Researcher: The target is a calcium-binding protein from Burkholderiaceae, possibly a single domain of it: MATSAVDAKREHRITMEIVVDTYTAEECATAWYCYLEDQLAFPFKARVRQAMTASPLHIGESVTVIALAHDQLCRHAIFVVVRHGTREIVVPLAQLVPVASNRNTREAVADWHYWHDHGYSF

The starting minibinder is: SREREEALRAALLFNETVLERLDREGLSVKNIFMVLVRNDDGTYTGQELAFAVDSDGRPVKKFYRAIVVKDGDEYSIYFIPN

Computed backbone of the complex, before any changes:
Amino acid sequence: MATSAVDAKREHRITMEIVVDTYTAEECATAWYCYLEDQLAFPFKARVRQAMTASPLHIGESVTVIALAHDQLCRHAIFVVVRHGTREIVVPLAQLVPVASNRNTREAVADWHYWHDHGYSF
Amino acid sequence: SREREEALRAALLFNETVLERLDREGLSVKNIFMVLVRNDDGTYTGQELAFAVDSDGRPVKKFYRAIVVKDGDEYSIYFIPN
Repeated sequence: MATSAVDAKREHRITMEIVVDTYTAEECATAWYCYLEDQLAFPFKARVRQAMTASPLHIGESVTVIALAHDQLCRHAIFVVVRHGTREIVVPLAQLVPVASNRNTREAVADWHYWHDHGYSF
Repeated sequence: SREREEALRAALLFNETVLERLDREGLSVKNIFMVLVRNDDGTYTGQELAFAVDSDGRPVKKFYRAIVVKDGDEYSIYFIPN
């Protein structure tokens, strides 16, 4: 159950707009992919919010998020292509928080963070 | 770009191969954390932490590391022991 007005609004958007009428894991993954593809405005700047053993990214670092990975790659989580220095790397969207981006991008990533951080899966 | 598309194809091969291995082990994937990085020599290093459950519903974590090599239009994957 949501514990704040912001959490309640976000939970409503996820359940009633993003994953509404999905019945299988594949449908849910597709719904998330389509929502993010529609709402995210690439490129956008982001900061690393979460460390991960496999990732070269450290908390607090800045990257540029340049594209959503292909939908075939996003069947269990959402991945993006980021520019880090001179390299383009594929990392989880969950690791990143937008900085100085438009509202649609900020809200859509926050929706994905909510899903991810509450342990939902598809 | 061509470099971006190559990295995405390498990531796809890596992830699909990991998922196939988990399926053969009887594990049901719940979430994955995957990273793919292009190395200086043009190969790719993939690393993936998978959160799964076994047939008894017990949580299982699996970690995979692999090198993906593009040779012409073909991609090959070589898993590295942990």

Modeller: All structures and binding effects discussed here are computed, not measured.

Researcher: What does I32→L do? In the binder's first strand, I32 rests against target H76 and F79.

Modeller: The variant is predicted to bind worse, so the starting design remains our reference, the best so far. Leucine keeps H76 but loses F79, although binder M34 gains target V90. Isoleucine's branch near the backbone probably fits this spot better.

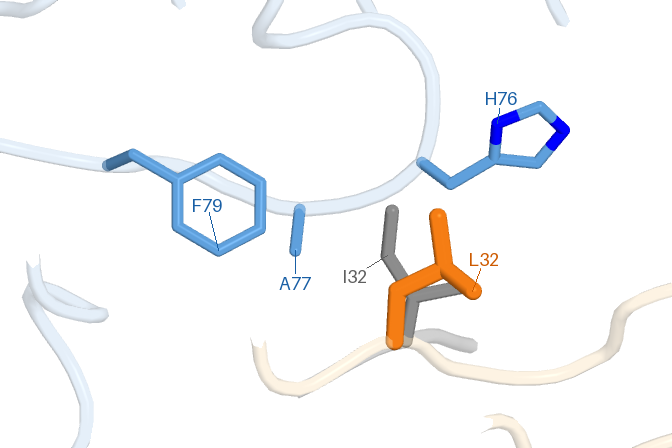
I32→L beside target H76, A77 and F79, with the old side chain gray, the new one orange and target residues blue. The close-ups each come from a single predicted structure, whose polar contacts are dashed; only those that persist from model to model count as bonds in the text.

Researcher: And N15→H, in the binder's first helix, where asparagine touches target L73?

Modeller: The calculation disfavors it. Histidine still meets L73, but binder L36 loses its packing against target V90. The larger ring may shift how the binder sits.

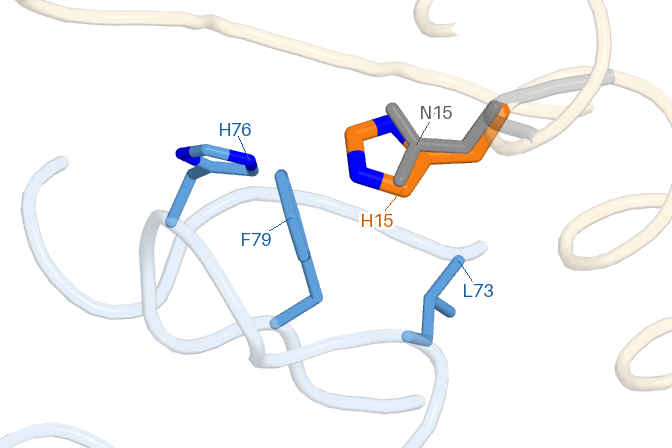
N15→H with target L73, H76 and F79.

Researcher: On the same helix, E5 hydrogen-bonds to target H70. What about E5→Q?

Modeller: The modelled interface deteriorates. Glutamine only grazes H70, without the hydrogen bond. Since the two side chains are similar in size, the negative charge may be what suits this histidine.

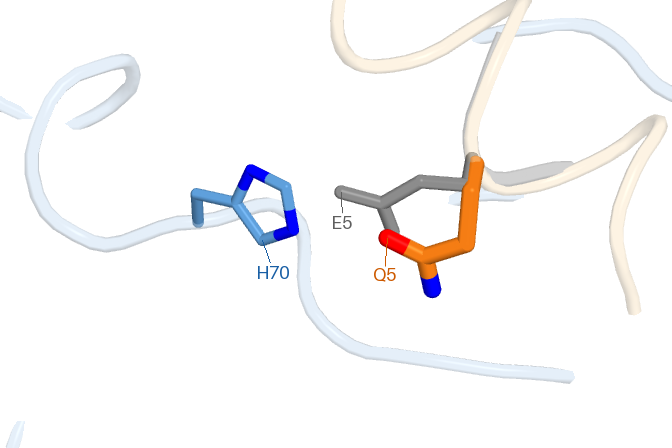
E5→Q next to target H70.

Researcher: L8→N changes a helix residue that lies against target A69, H70 and V81. How does it fare?

Modeller: It is less likely to bind, by the model. Asparagine touches H70 and hydrogen-bonds to its backbone, but gives up A69 and V81. Binder R4 loses its salt bridge to target E88, and binder E5 its bond to H70. New links from binder R38 and D40 to target R87 apparently cannot make up for these losses and the missing hydrophobic side chain.

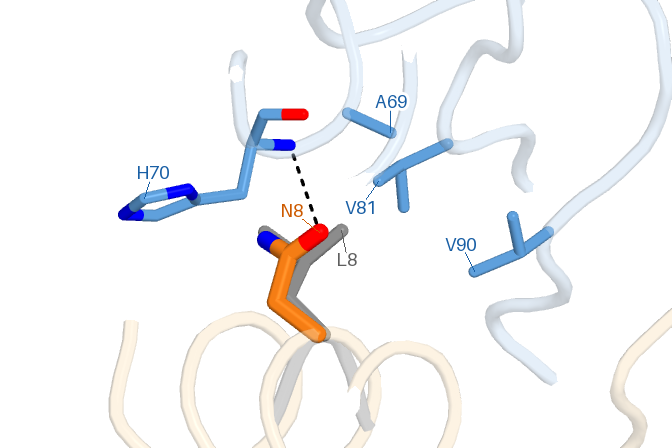
L8→N among target A69, H70, V81 and V90.

Researcher: In the first strand, binder L36 lies against target V90, and their backbones share a hydrogen bond. What happens with L36→V?

Modeller: The modelled interface improves, and this variant becomes the reference. Valine keeps both interactions, while binder E5 loses its hydrogen bond to target H70, so the contacts don't explain the gain. Valine's preference for strands may steady the backbone pairing.

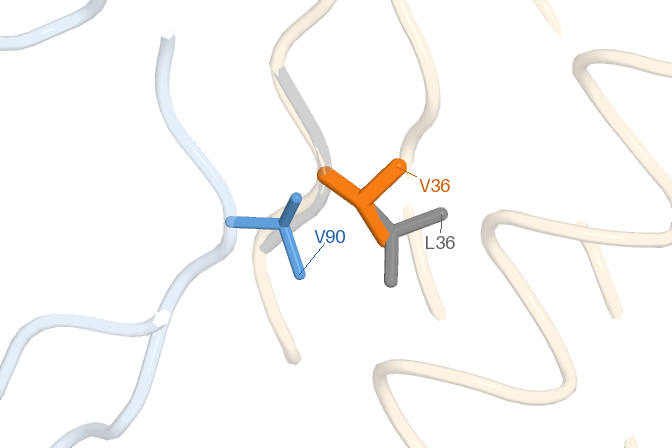
L36→V alongside target V90.

Researcher: Binder E5 now only brushes target H70. What does E5→I do?

Modeller: Predicted binding is worse, so glutamate stays. Isoleucine finds no lasting contact with the target, though binder R38 gains a backbone hydrogen bond to target R87. Together with the glutamine result, this suggests that the charge helps even without a firm hydrogen bond.

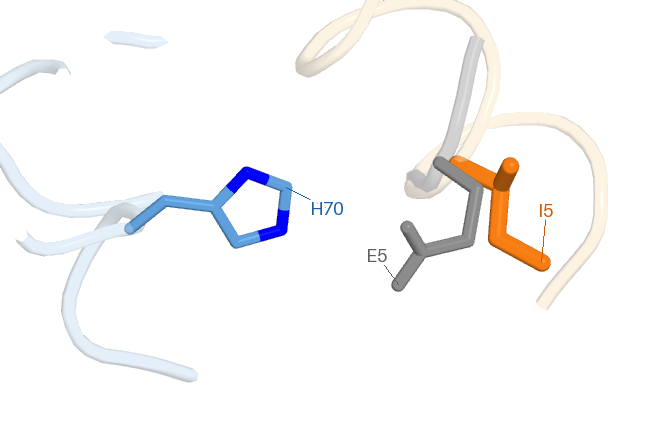
E5→I near target H70.

Researcher: How about V35→F? This first-strand valine touches target A54, S55, P56 and V91.

Modeller: It is favored by the calculation and joins V36 in the reference. Phenylalanine keeps those partners and extends to target M52 and P92, while binder V37 picks up target R87. The broad ring probably fills the largely nonpolar space between the target's loop and strand more completely.

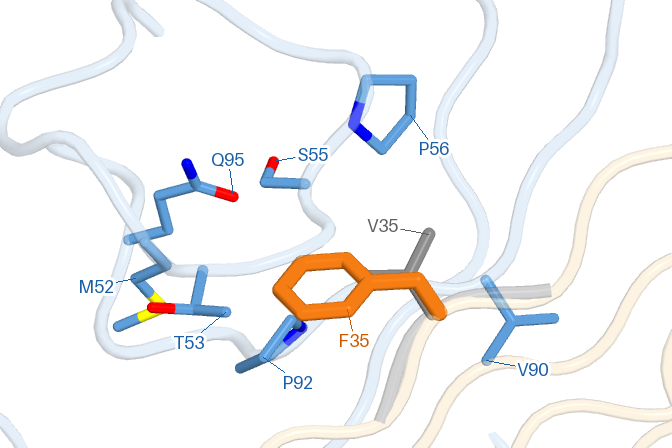
V35→F with target M52, S55, P56, P92 and their neighbors.

Researcher: In the binder's third strand, F63 leans on target A54. What follows from F63→P?

Modeller: The variant is far less likely to bind, by the model, and cannot be placed reliably on the target. Proline lacks a backbone amide hydrogen and restricts backbone angles, so it may disrupt the sheet supporting the binding face.

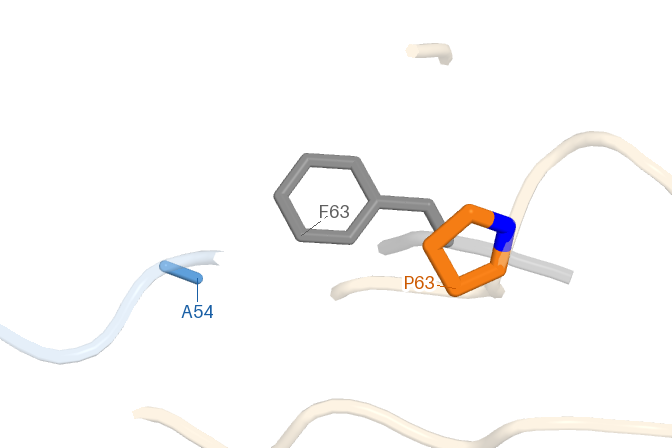
F63→P overlaid on the reference pose, near target A54.

Researcher: And A11→R, where the binder's helix meets target L73?

Modeller: The calculation strongly disfavors it, and no dependable bound arrangement emerges. The helix probably lies too close to the target here to admit a long side chain, and burying a charge among nonpolar groups would add to the cost.

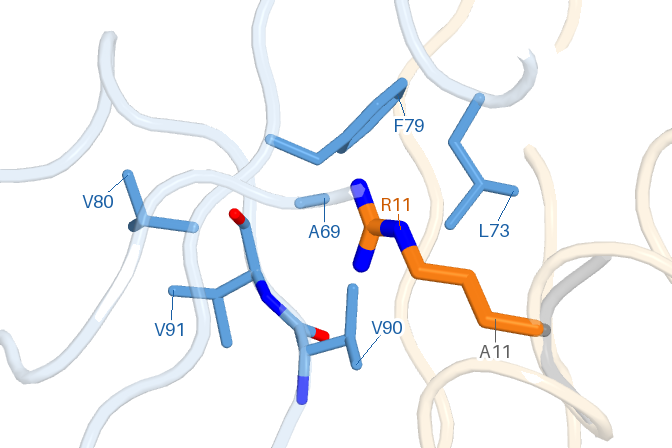
A11→R superimposed on the reference pose, amid target A69, L73, F79 and V90.

Researcher: Back at binder F63 and its contact with target A54, what does F63→W give?

Modeller: Predicted binding is about the same, and the reference keeps phenylalanine. Tryptophan also rests on A54. Either aromatic residue seems compatible with the strand, with no evident benefit from the extra bulk.

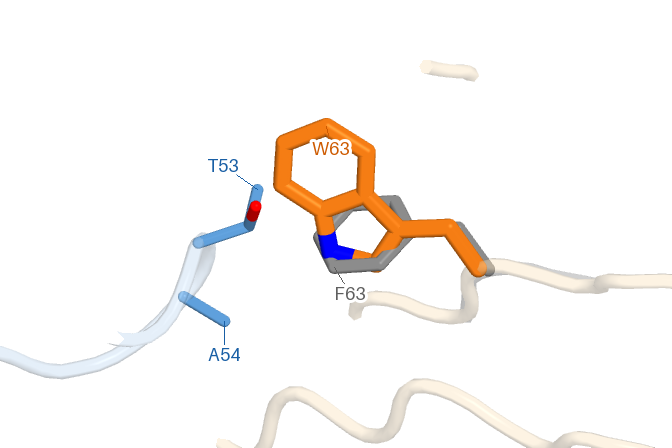
F63→W beside target T53 and A54.

Researcher: What about L8→S, replacing the helix leucine that contacts target A69, H70 and V81?

Modeller: The modelled interface deteriorates sharply. Serine hardly reaches H70 and loses the other partners, although binder L12 now touches H70. As with asparagine, a smaller polar residue probably leaves this hydrophobic patch poorly covered.

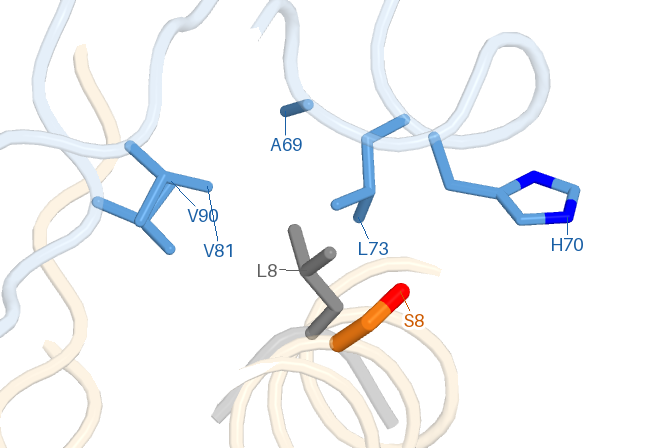
L8→S with target A69, H70, L73, V81 and V90.

Researcher: Binder F35 spans target M52, A54, S55, P56, V91 and P92. How does F35→M compare?

Modeller: It is predicted to bind far worse, so F35 stays. Methionine retains only A54, S55 and P56, and binder Q47 loses its hydrogen bond to the A54 backbone. Hydrophobicity alone seems insufficient, perhaps because a flexible chain cannot fill the space as a flat, rigid ring does.

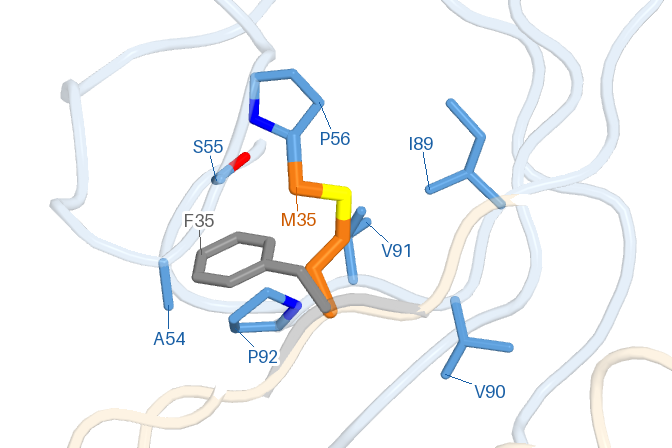
F35→M among target A54, S55, P56, V91 and P92.

Researcher: D40 sits in a binder loop, just skimming target R87. What is the effect of D40→N?

Modeller: The calculation is essentially indifferent, and the reference is unchanged. Asparagine forms a hydrogen bond to R87, but that may merely offset the lost attraction between opposite charges.

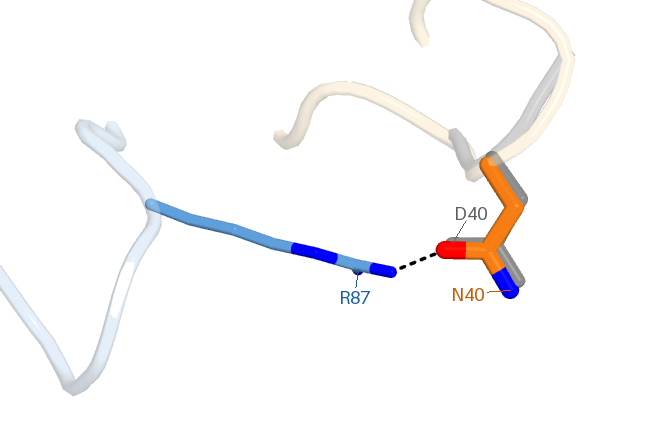
D40→N next to target R87.

Researcher: And A7→L? This alanine in the binder's helix scarcely reaches target V90.

Modeller: The variant is predicted to bind better and becomes the reference. Leucine lies across target E88, I89 and V90. Binder E5 regains its hydrogen bond to target H70, though binder V37 loses target R87 and binder R4 comes near the likewise positive target R83. Filling the gap between the binder's helix and the target's strand probably outweighs those costs.

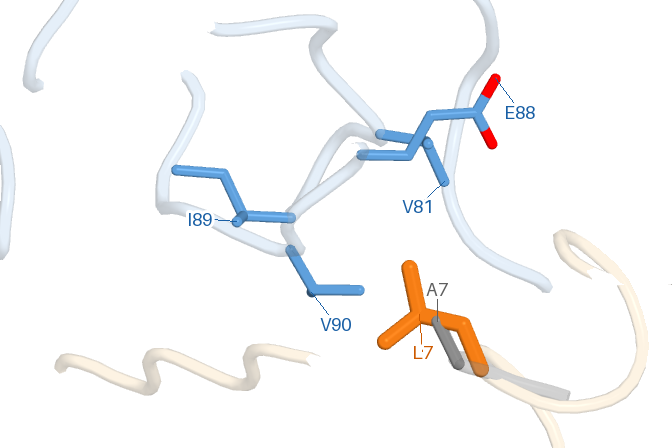
A7→L with target V81, E88, I89 and V90.

Researcher: In the second strand, binder Q47 touches target A54 and hydrogen-bonds to its backbone. What does Q47→K do?

Modeller: The modelled interface is about as good as before, and Q47 is retained. Lysine keeps the contact without the hydrogen bond, which suggests that this bond contributes little by itself.

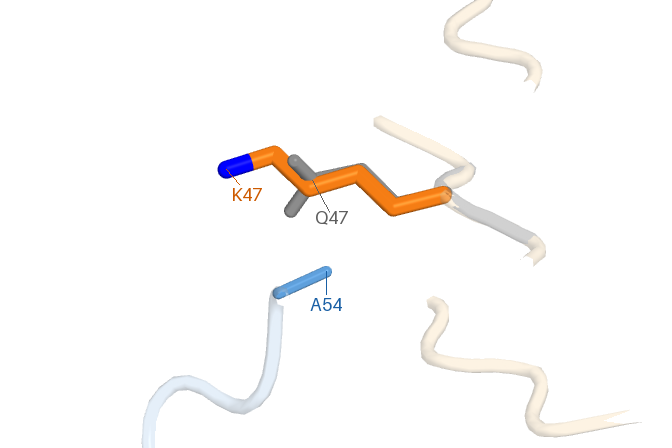
Q47→K beside target A54.

Researcher: What about F35→Y, adding a hydroxyl to the ring that meets target M52, A54, S55, P56, V91 and P92?

Modeller: Predicted binding hardly changes, so phenylalanine remains. Tyrosine keeps S55, P56 and V91, loses the others and gains target I89, while binder F63 gains target T53. Given the valine and methionine results, an aromatic ring seems to matter more than its exact partners.

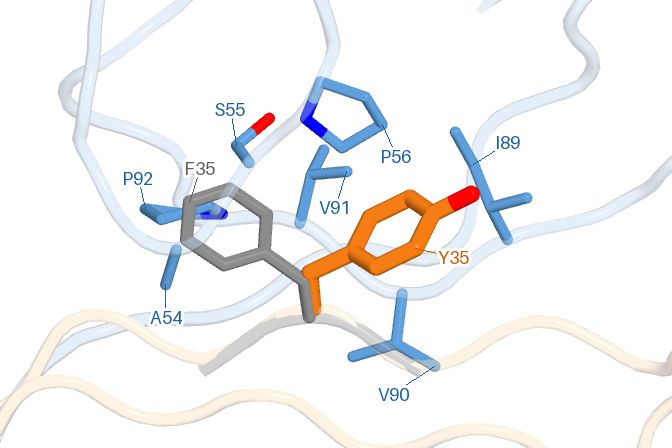
F35→Y among target S55, P56, I89, V91 and nearby residues.

Researcher: Which design is best overall?

Modeller: The one carrying A7→L/V35→F/L36→V, which is predicted to bind far better than the start and has a confidently modelled interface: SREREELLRAALLFNETVLERLDREGLSVKNIFMFVVRNDDGTYTGQELAFAVDSDGRPVKKFYRAIVVKDGDEYSIYFIPN

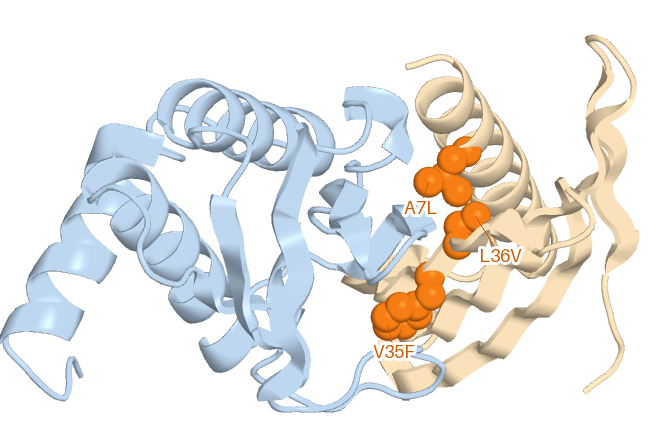
The final complex, with the target pale blue, the binder pale orange and the side chains of A7→L/V35→F/L36→V as orange spheres.

Researcher: What does this target want from a binder?

Modeller: The predictions favor a closely fitting, mostly hydrophobic face built from a helix and a strand. On the binder's helix, they favor leucine at 7 against target E88 to V90, leucine at 8 against target A69, H70 and V81, and a small alanine at 11 beside target L73. Glutamate is preferred at 5, near target H70, and asparagine over histidine at 15.

On the binder's strand, they favor isoleucine at 32 against target H76 and F79, phenylalanine or tyrosine at 35 between target P56 and V91, and valine at 36, pairing with the backbone of target V90. The polar exchanges at binder positions 40 and 47 make little predicted difference.

The calculations argue most strongly against a small polar residue at binder position 8, arginine at 11, methionine in place of the ring at 35, and proline in the supporting strand at 63.